# Changing a minibinder against a DUF3572 family protein

The target is a DUF3572 family protein from Rhodobacterales, or possibly one domain of it: MSYTQESAEVIALQALGWLAGDEELLPVFQGSSGASEADLRAGASDAVFLASVLDFIMMDDAWVVRCCDHLKIEYASLMMARQCLPGGAQVNWT

The starting design is a helical minibinder of 63 residues: QRSRALRRAIRQIRRYVRALRRRRRNGRRVRRYLARIIREAAEQLDGEDFLDILRYYNRELND

Backbone model:
């Protein structure tokens, strides 16, 4: 494990930047999460919010590939970043 | 006033992204500074200007 939560937050912030530049996906994220532009701003310092950004992108493998290609990071790096943020070692309860 | 804060953030991001590219393997410190700059911009800019900063940051990393 080479990631800290700080490093994971940096990766997630880059992913937010990618999402913000995508005219089709940004509205989908905002609609599904209820996040306003002000919420995106406040969330840039919120590890829980940043984790939700990664969770959104990770809903579709094609989105993950496009994001990672754009950011010039490995697919595994995005996955590792998610695990270092709140909820990364999720407990599956019913 | 707001436009000055926006231009200042853009200049700082450009400077540190270039430093990140030059430092390759030792970019963690530079990435930490960039995150601080972006978070400070979030405190000073409205949401629309903040999104512009994120888009600029992401574009600069690509180049």
């Amino acid at each position: 494990m080479s990631y800290t939560q700080e490093s994971a937050e940096v990766i997630a912030l880059q992913a937010l930047g990618w999402l913000a530049g995508d005219e089709e996906l940004l509205p989908v994220f905002q609609g599904s999460s209820g996040a306003s532009e002000a919420d995106l701003r406040a969330g840039a310092s919120d590890a829980v919010f940043l984790a939700s950004v990664l969770d959104f992108i990770m809903m579709d493998d094609a989105w993950v590939v496009r994001c990672c290609d754009h950011l010039k990071i490995e697919y595994a790096s995005l996955m590792m970043a998610r695990q270092c943020l709140p909820g990364g070692a999720q407990v599956n309860w019913t | 006033q707001r436009s000055r804060a926006l231009r200042r953030a853009i200049r700082q991001i450009r400077r540190y992204v270039r430093a990140l590219r030059r430092r390759r393997r030792n970019g963690r410190r530079v990435r930490r500074y960039l995150a601080r700059i972006i978070r400070e911009a979030a405190e000073q800019l409205d949401g629309e200007d903040f999104l512009d900063i994120l888009r600029y940051y992401n574009r600069e990393l690509n180049d």

The site on the target is mostly helical. It includes a stretch from Glu6 to Leu26, another from Glu37 to Leu50, and a patch from His70 to Ile73 where a helix runs into a loop.

All structures and binding outcomes here are computed, not measured. Each trial alters the baseline, meaning the best design so far, and is compared with it. The starting design cannot be placed reliably on the target, so its contacts are unknown.

## Trial 1: Arg32Lys/Phe50Trp

Binder helix 2 swaps one positive residue for another, and helix 3 gets a larger aromatic ring. Incorporating Arg32Lys/Phe50Trp is predicted to leave affinity about the same. The pose remains uncertain, and the baseline stays. Both changes preserve chemical character, which may be why little happens.

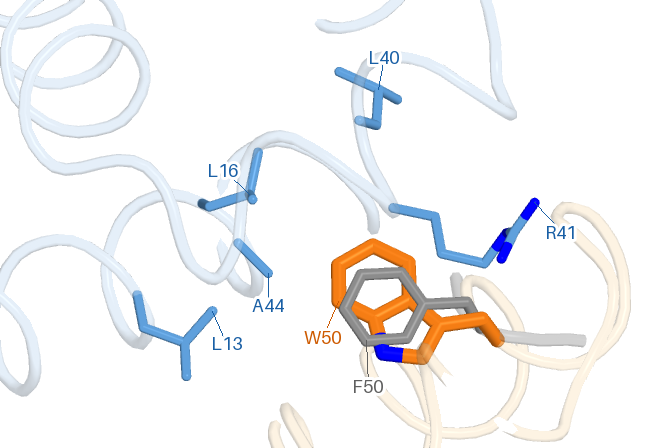
Phe50Trp, with the old side chain in gray, the new one in orange, and target Leu13, Leu16, Leu40, Arg41 and Ala44 in blue. Throughout, dashed lines are the polar contacts of just the one model drawn; some don't hold up in repeat predictions, and the text doesn't count them.

## Trial 2: Arg32Lys/Leu51Asp

The same lysine now accompanies an acid in place of a helix 3 leucine. If Arg32Lys/Leu51Asp were made, binding would be expected to suffer. No dependable pose emerges. Asp51 is the likelier cause, since Lys32 also appears in the neutral first trial, but neither is tested alone.

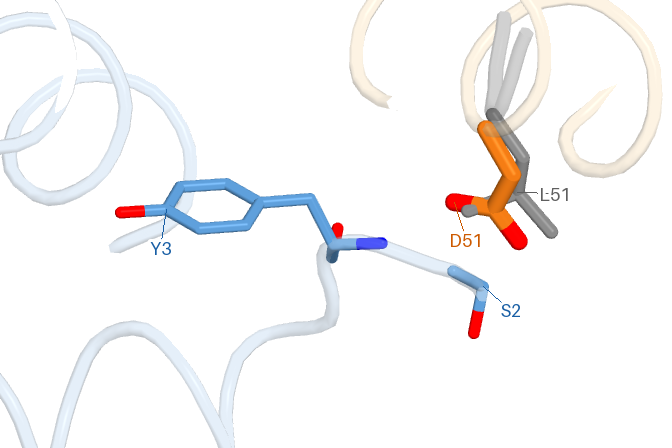
Leu51Asp, with the old binder laid onto the new pose, beside target Ser2 and Tyr3.

## Trial 3: Arg39His/Leu54Ile

Arg39His/Leu54Ile shortens a basic side chain on helix 2 and moves the branch point of a hydrophobic one on helix 3. Predicted binding goes down. There are no trustworthy contacts to explain why.

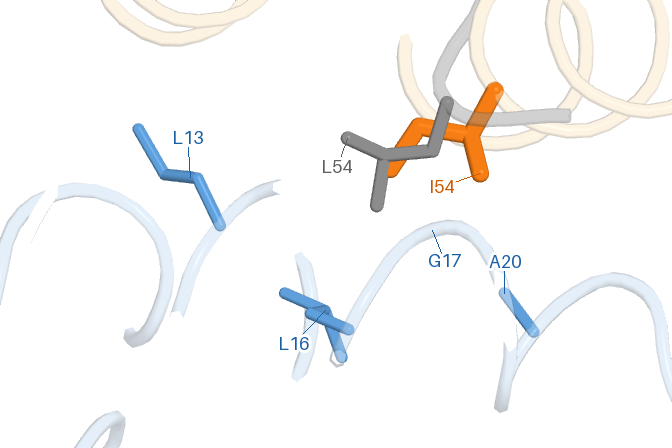
Leu54Ile with target Leu13, Leu16, Gly17 and Ala20.

## Trial 4: Arg39Gly

Arg39Gly removes that helix 2 side chain altogether. The predicted outcome is a loss of affinity. Placement is still uncertain, though glycine's tendency to loosen helices could contribute.

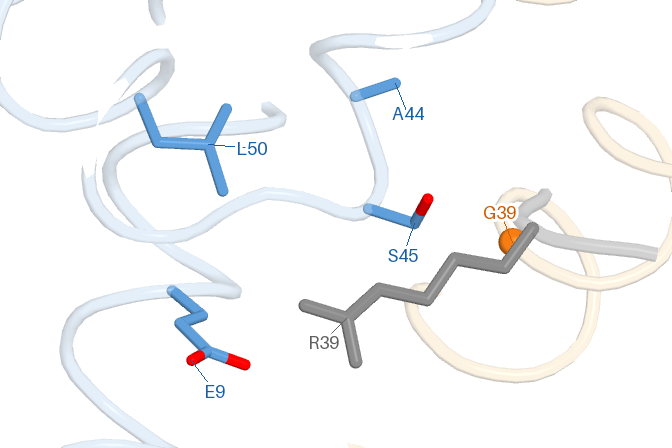
Arg39Gly with target Glu9, Ala44, Ser45 and Leu50.

## Trial 5: Phe50Asp/Arg55Ser

Two large side chains on helix 3 become small and polar. Our model suggests that Phe50Asp/Arg55Ser hinders recognition of the target. The pose is unresolved, and the two effects cannot be separated.

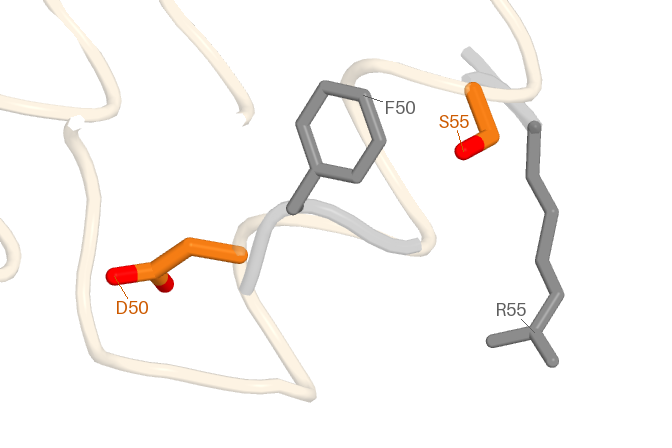
Phe50Asp/Arg55Ser, with the old binder superimposed on the new pose.

## Trial 6: Ala35Glu

A methyl group on helix 2 gives way to a longer, acidic side chain. The binder with Ala35Glu is predicted to underperform the baseline. Either size or charge might be responsible, but no reliable structure shows which.

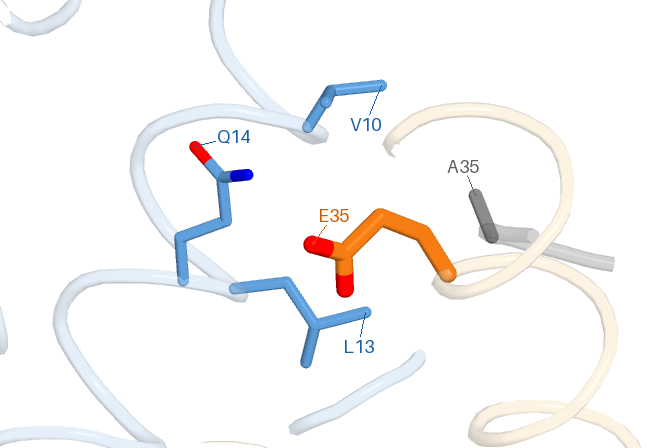
Ala35Glu with target Val10, Leu13 and Gln14.

## Trial 7: Gly47Tyr/Phe50Arg

Helix 3 gains a ring at one position and trades a ring for a positive charge at another. Incorporating Gly47Tyr/Phe50Arg is expected to reduce affinity. With no settled pose, the cause stays open.

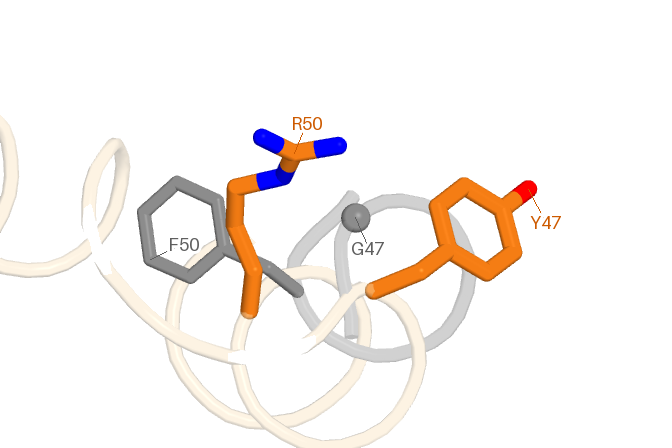
Gly47Tyr/Phe50Arg, with the old binder laid onto the new pose.

## Trial 8: Leu54Asn

A helix 3 leucine becomes an amide of similar size. If Leu54Asn were made, modelled binding would probably be compromised. Contacts remain unknown, but the result suggests that this position benefits from leucine's hydrophobicity or its preference for helices.

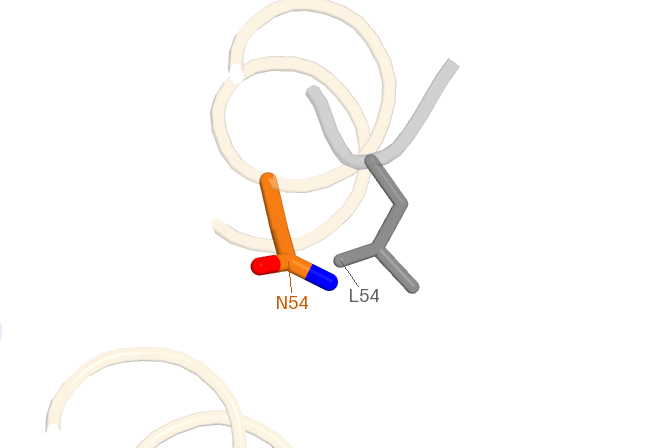
Leu54Asn, with the old binder overlaid on the new pose.

## Trial 9: Gly47Asp

Gly47Asp puts a short acid on helix 3 where there is no side chain. Predicted binding goes up, and this design becomes the baseline.

The binder now has a credible pose, in which Asp47 forms a salt bridge with target Arg41 and rests against target Glu37 and Ala38. The charge pair plausibly helps hold the binder in one orientation, and replacing glycine may also steady the helix.

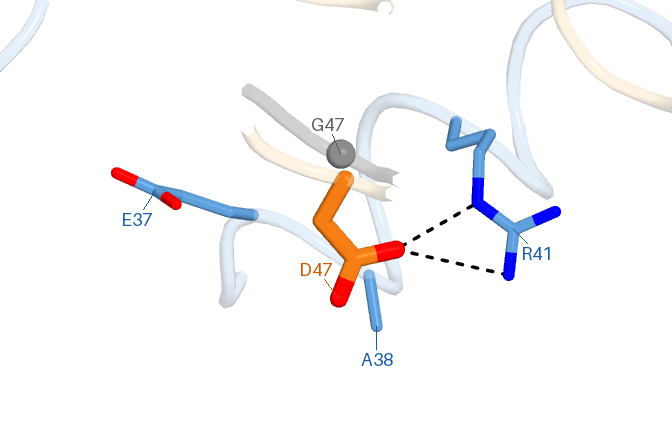
Gly47Asp with target Glu37, Ala38 and Arg41.

## Trial 10: Ile38Thr

Ile38Thr alters a helix 2 residue that lies against target Leu13. The predicted outcome is a loss of affinity. Thr38 still reaches Leu13, but being smaller and more polar, it probably covers the leucine less well. Keeping a contact is not the same as keeping its quality.

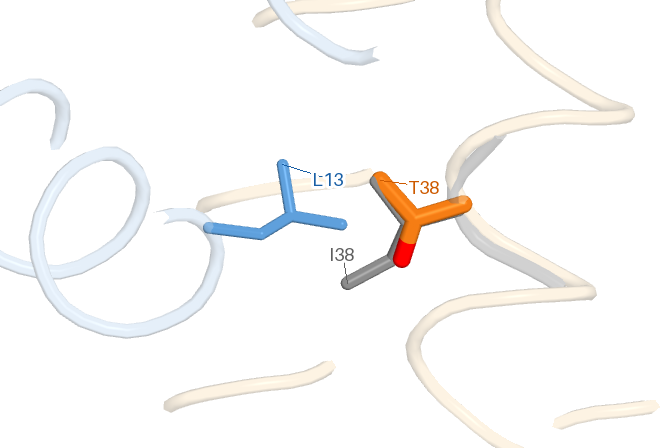
Ile38Thr with target Leu13.

## Trial 11: Leu51Lys/Arg55Leu

Binder Leu51 touches target Glu37, while binder Arg55 donates a hydrogen bond to the backbone of target Ala20. Our model suggests that Leu51Lys/Arg55Leu hinders recognition.

Lys51 forms a salt bridge with Glu37, and Leu55 meets target Gly21 but cannot make the hydrogen bond. The new charge pair apparently fails to repay what is given up, perhaps because charged groups must shed water to meet.

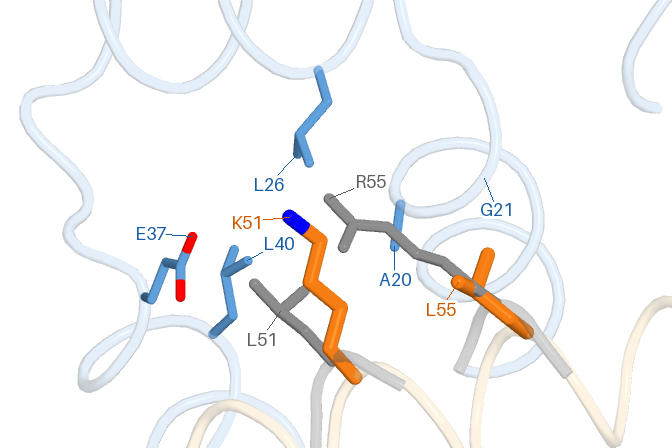
Leu51Lys/Arg55Leu with target Ala20, Gly21, Leu26, Glu37 and Leu40.

## Trial 12: Arg32His/Leu54Lys

Binder Arg32 makes a salt bridge with target Glu6, and binder Leu54 nestles against target Leu16, Gly17 and Ala20. The binder with Arg32His/Leu54Lys is predicted to fall far below the baseline, and it no longer docks convincingly. Lysine would bring a charge onto a nonpolar patch, and mostly neutral histidine would weaken the salt bridge. Either could account for the loss.

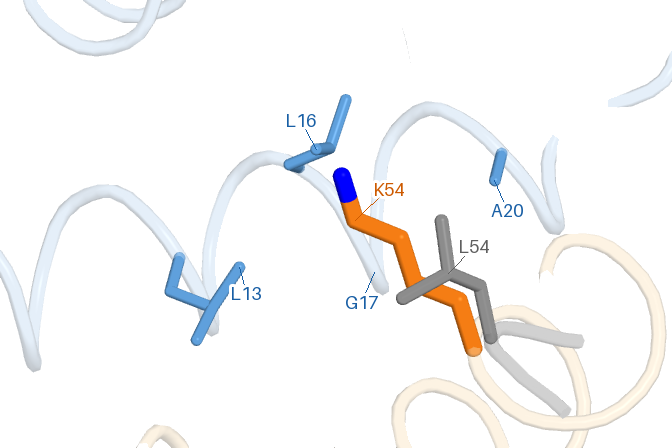
Leu54Lys, with the variant laid onto the earlier pose, beside target Leu13, Leu16, Gly17 and Ala20.

## Trial 13: Ile38Val/Leu51Phe

Binder Ile38, against target Leu13, shrinks, while binder Leu51, against target Glu37, grows. Incorporating Ile38Val/Leu51Phe is predicted to reduce affinity sharply, and the pose becomes uncertain. Both residues stay hydrophobic, so shape probably matters at one or both positions.

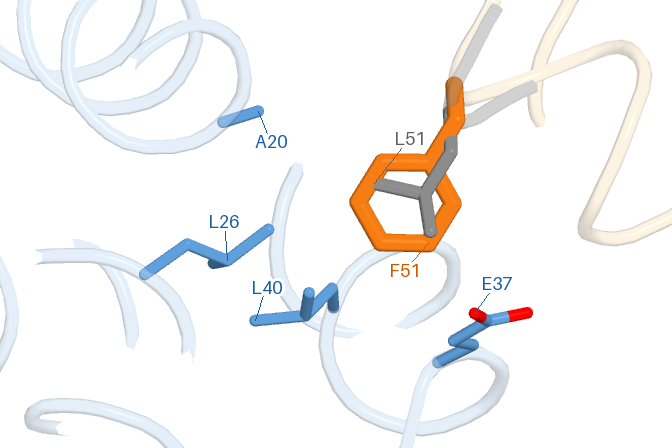
Leu51Phe with target Ala20, Leu26, Glu37 and Leu40.

## Trial 14: Ala42Tyr

Ala42 on binder helix 2 sits against target Arg41 and hydrogen bonds to it through its own backbone. If Ala42Tyr were made, predicted binding would be severely compromised. No reliable pose survives, suggesting that this close approach leaves no room for a ring.

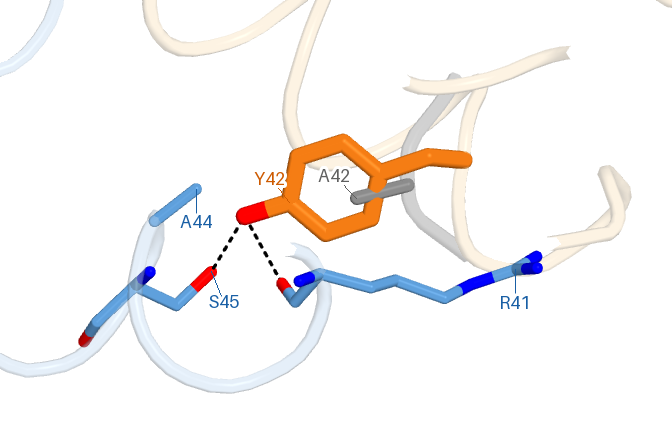
Ala42Tyr with target Arg41, Ala44 and Ser45.

## Trial 15: Tyr57Glu

Tyr57Glu replaces a helix 3 residue that both leans on target Gln14 and hydrogen bonds to it. Computed binding goes up greatly, and the change joins Asp47 in the baseline.

Glu57 only grazes target Gln14 and Gly17, and binder Asn58 loses its packing against target His70, so the contacts do not explain the gain. Shedding a bulky ring, or offsetting some of the binder's abundant positive charge, may help.

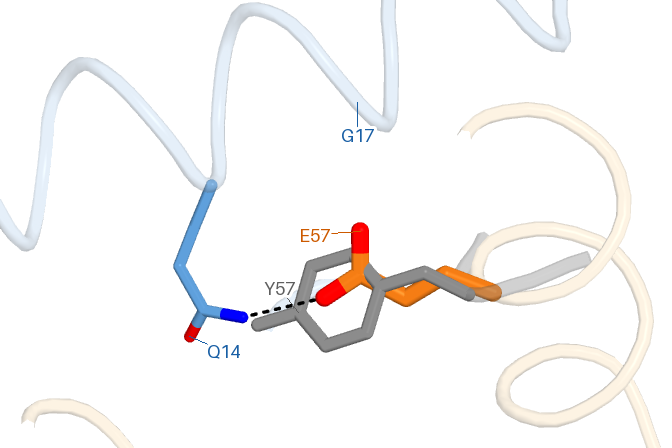
Tyr57Glu with target Gln14 and Gly17.

## Trial 16: Gly27Ala/Asn58Asp

Binder Gly27, on helix 2, has no lasting target contact, while Asn58 touches target Gly21 and hydrogen bonds to target His70. For Gly27Ala/Asn58Asp, the predicted outcome is a gain of affinity, and both changes are carried forward.

Ala27 likewise lacks a steady contact. Asp58 keeps the hydrogen bond and presses against target Gly17 and His70. Elsewhere, binder Phe50, Arg55 and Asn62 gain packing with target Ala44, Ala20 and Leu71, respectively. Binder Arg31 lets go of target Gln14 and Lys72, and binder Arg39 of target Leu13. Alanine may stiffen the helix and aspartate may suit the histidine better, but their shares are unknown.

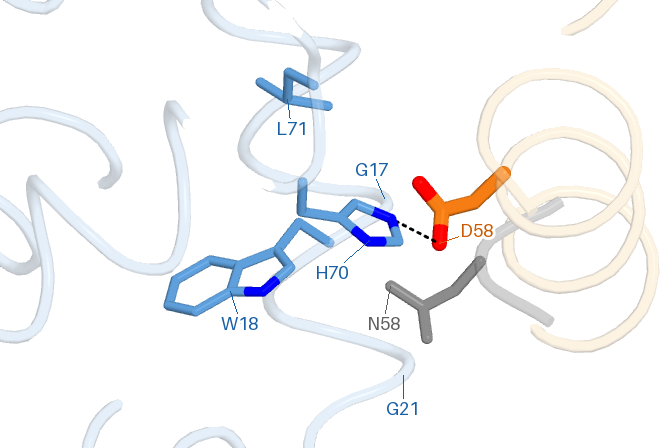
Asn58Asp with target Gly17, Trp18, Gly21, His70 and Leu71.

## Trial 17: Arg55Lys

Binder Arg55 lies against target Ala20 and hydrogen bonds to its backbone. Our model suggests that Arg55Lys has little effect on recognition, so the baseline keeps arginine. Lys55 still touches Ala20 but lacks the hydrogen bond, and binder Leu51 slips off target Glu37. Both interactions seem dispensable, at least with a long, positive side chain at 55.

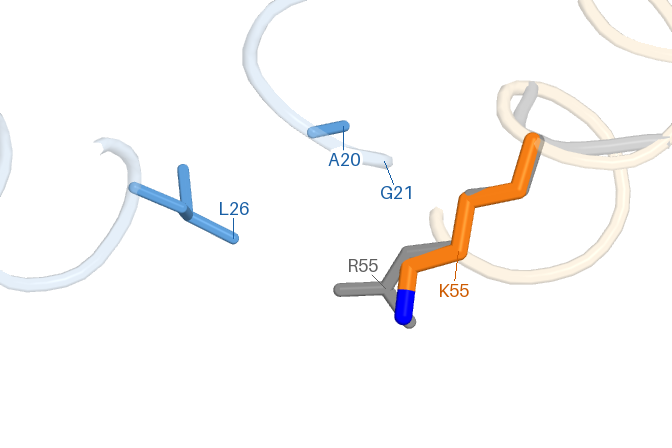
Arg55Lys with target Ala20, Gly21 and Leu26.

## Trial 18: Glu57Gln/Asp63Glu

In the current baseline, binder Glu57 hydrogen bonds to target Gln14, and the binder's terminal loop residue, Asp63, only brushes target His70. The binder with Glu57Gln/Asp63Glu is predicted to outbind the baseline and replaces it.

Gln57 keeps the hydrogen bond, Glu63 settles against His70, and binder Arg31 regains contact with Gln14. Glutamate's extra reach may help at 63, although neither change is isolated. A negative charge at 57 appears unnecessary.

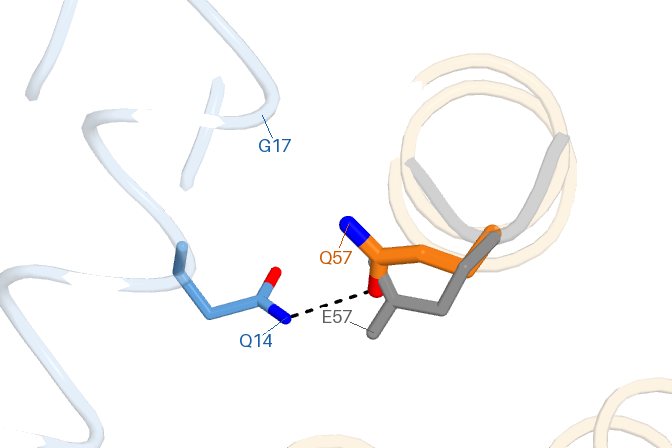
Glu57Gln with target Gln14 and Gly17.

## Trial 19: Arg39Gln

Binder Arg39 engages the target through a salt bridge with Glu9, packing against Leu13 and a hydrogen bond to the Ala44 backbone. Incorporating Arg39Gln is not expected to alter affinity appreciably, and the baseline stays. Gln39 keeps the packing and hydrogen bond, suggesting that the lost salt bridge contributes little.

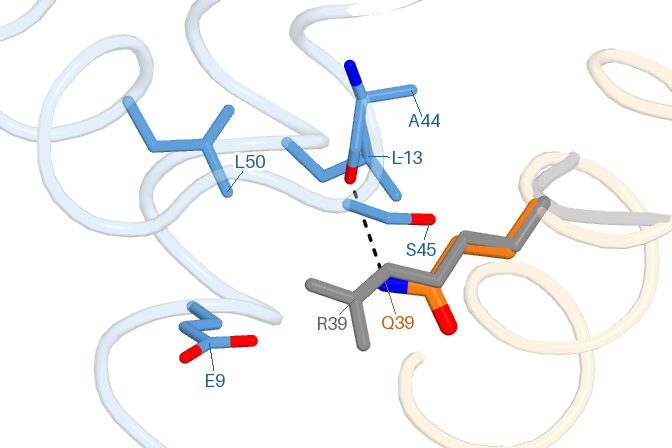
Arg39Gln with target Glu9, Leu13, Ala44, Ser45 and Leu50.

## The design with Gly27Ala/Gly47Asp/Tyr57Gln/Asn58Asp/Asp63Glu

The best design overall has a confidently modelled interface and is predicted to bind far better than the start: QRSRALRRAIRQIRRYVRALRRRRRNARRVRRYLARIIREAAEQLDDEDFLDILRYQDRELNE

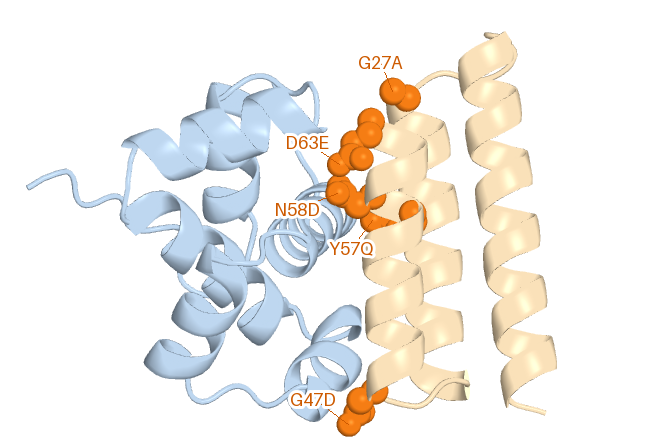
The whole final complex, with the target in pale blue, the binder in pale orange, and side chains that differ from the start as orange spheres.

## What this target wants from a binder

The predictions favor an interface built from binder helices 2 and 3. Around target Arg41, they favor aspartate at 47 for a salt bridge, a small alanine at 42, and an aromatic residue at 50. Hydrophobic packing comes from binder Ala35 on target Val10, Ile38 on target Leu13, and Leu54 on target Leu16, Gly17 and Ala20. Leucine also remains the choice at 51, though its replacements are tested only in pairs.

Toward the binder's end, the predictions favor polar side chains: glutamine or glutamate at 57 facing target Gln14, and acids at 58 and 63 beside target His70. Support for those two acids, as for Ala27, comes from paired changes. Long, polar residues suit 39 (arginine or glutamine) and 55 (arginine or lysine). Binder Arg31 and Asn62 also contact the target around Leu71 but are never varied.

The predictions argue against tyrosine at 42 or 57, glutamate at 35, glycine at 39, and polar replacements at 38 or 54. They also caution against trading a well-fitted nonpolar side chain for a charged one merely because a salt bridge is within reach.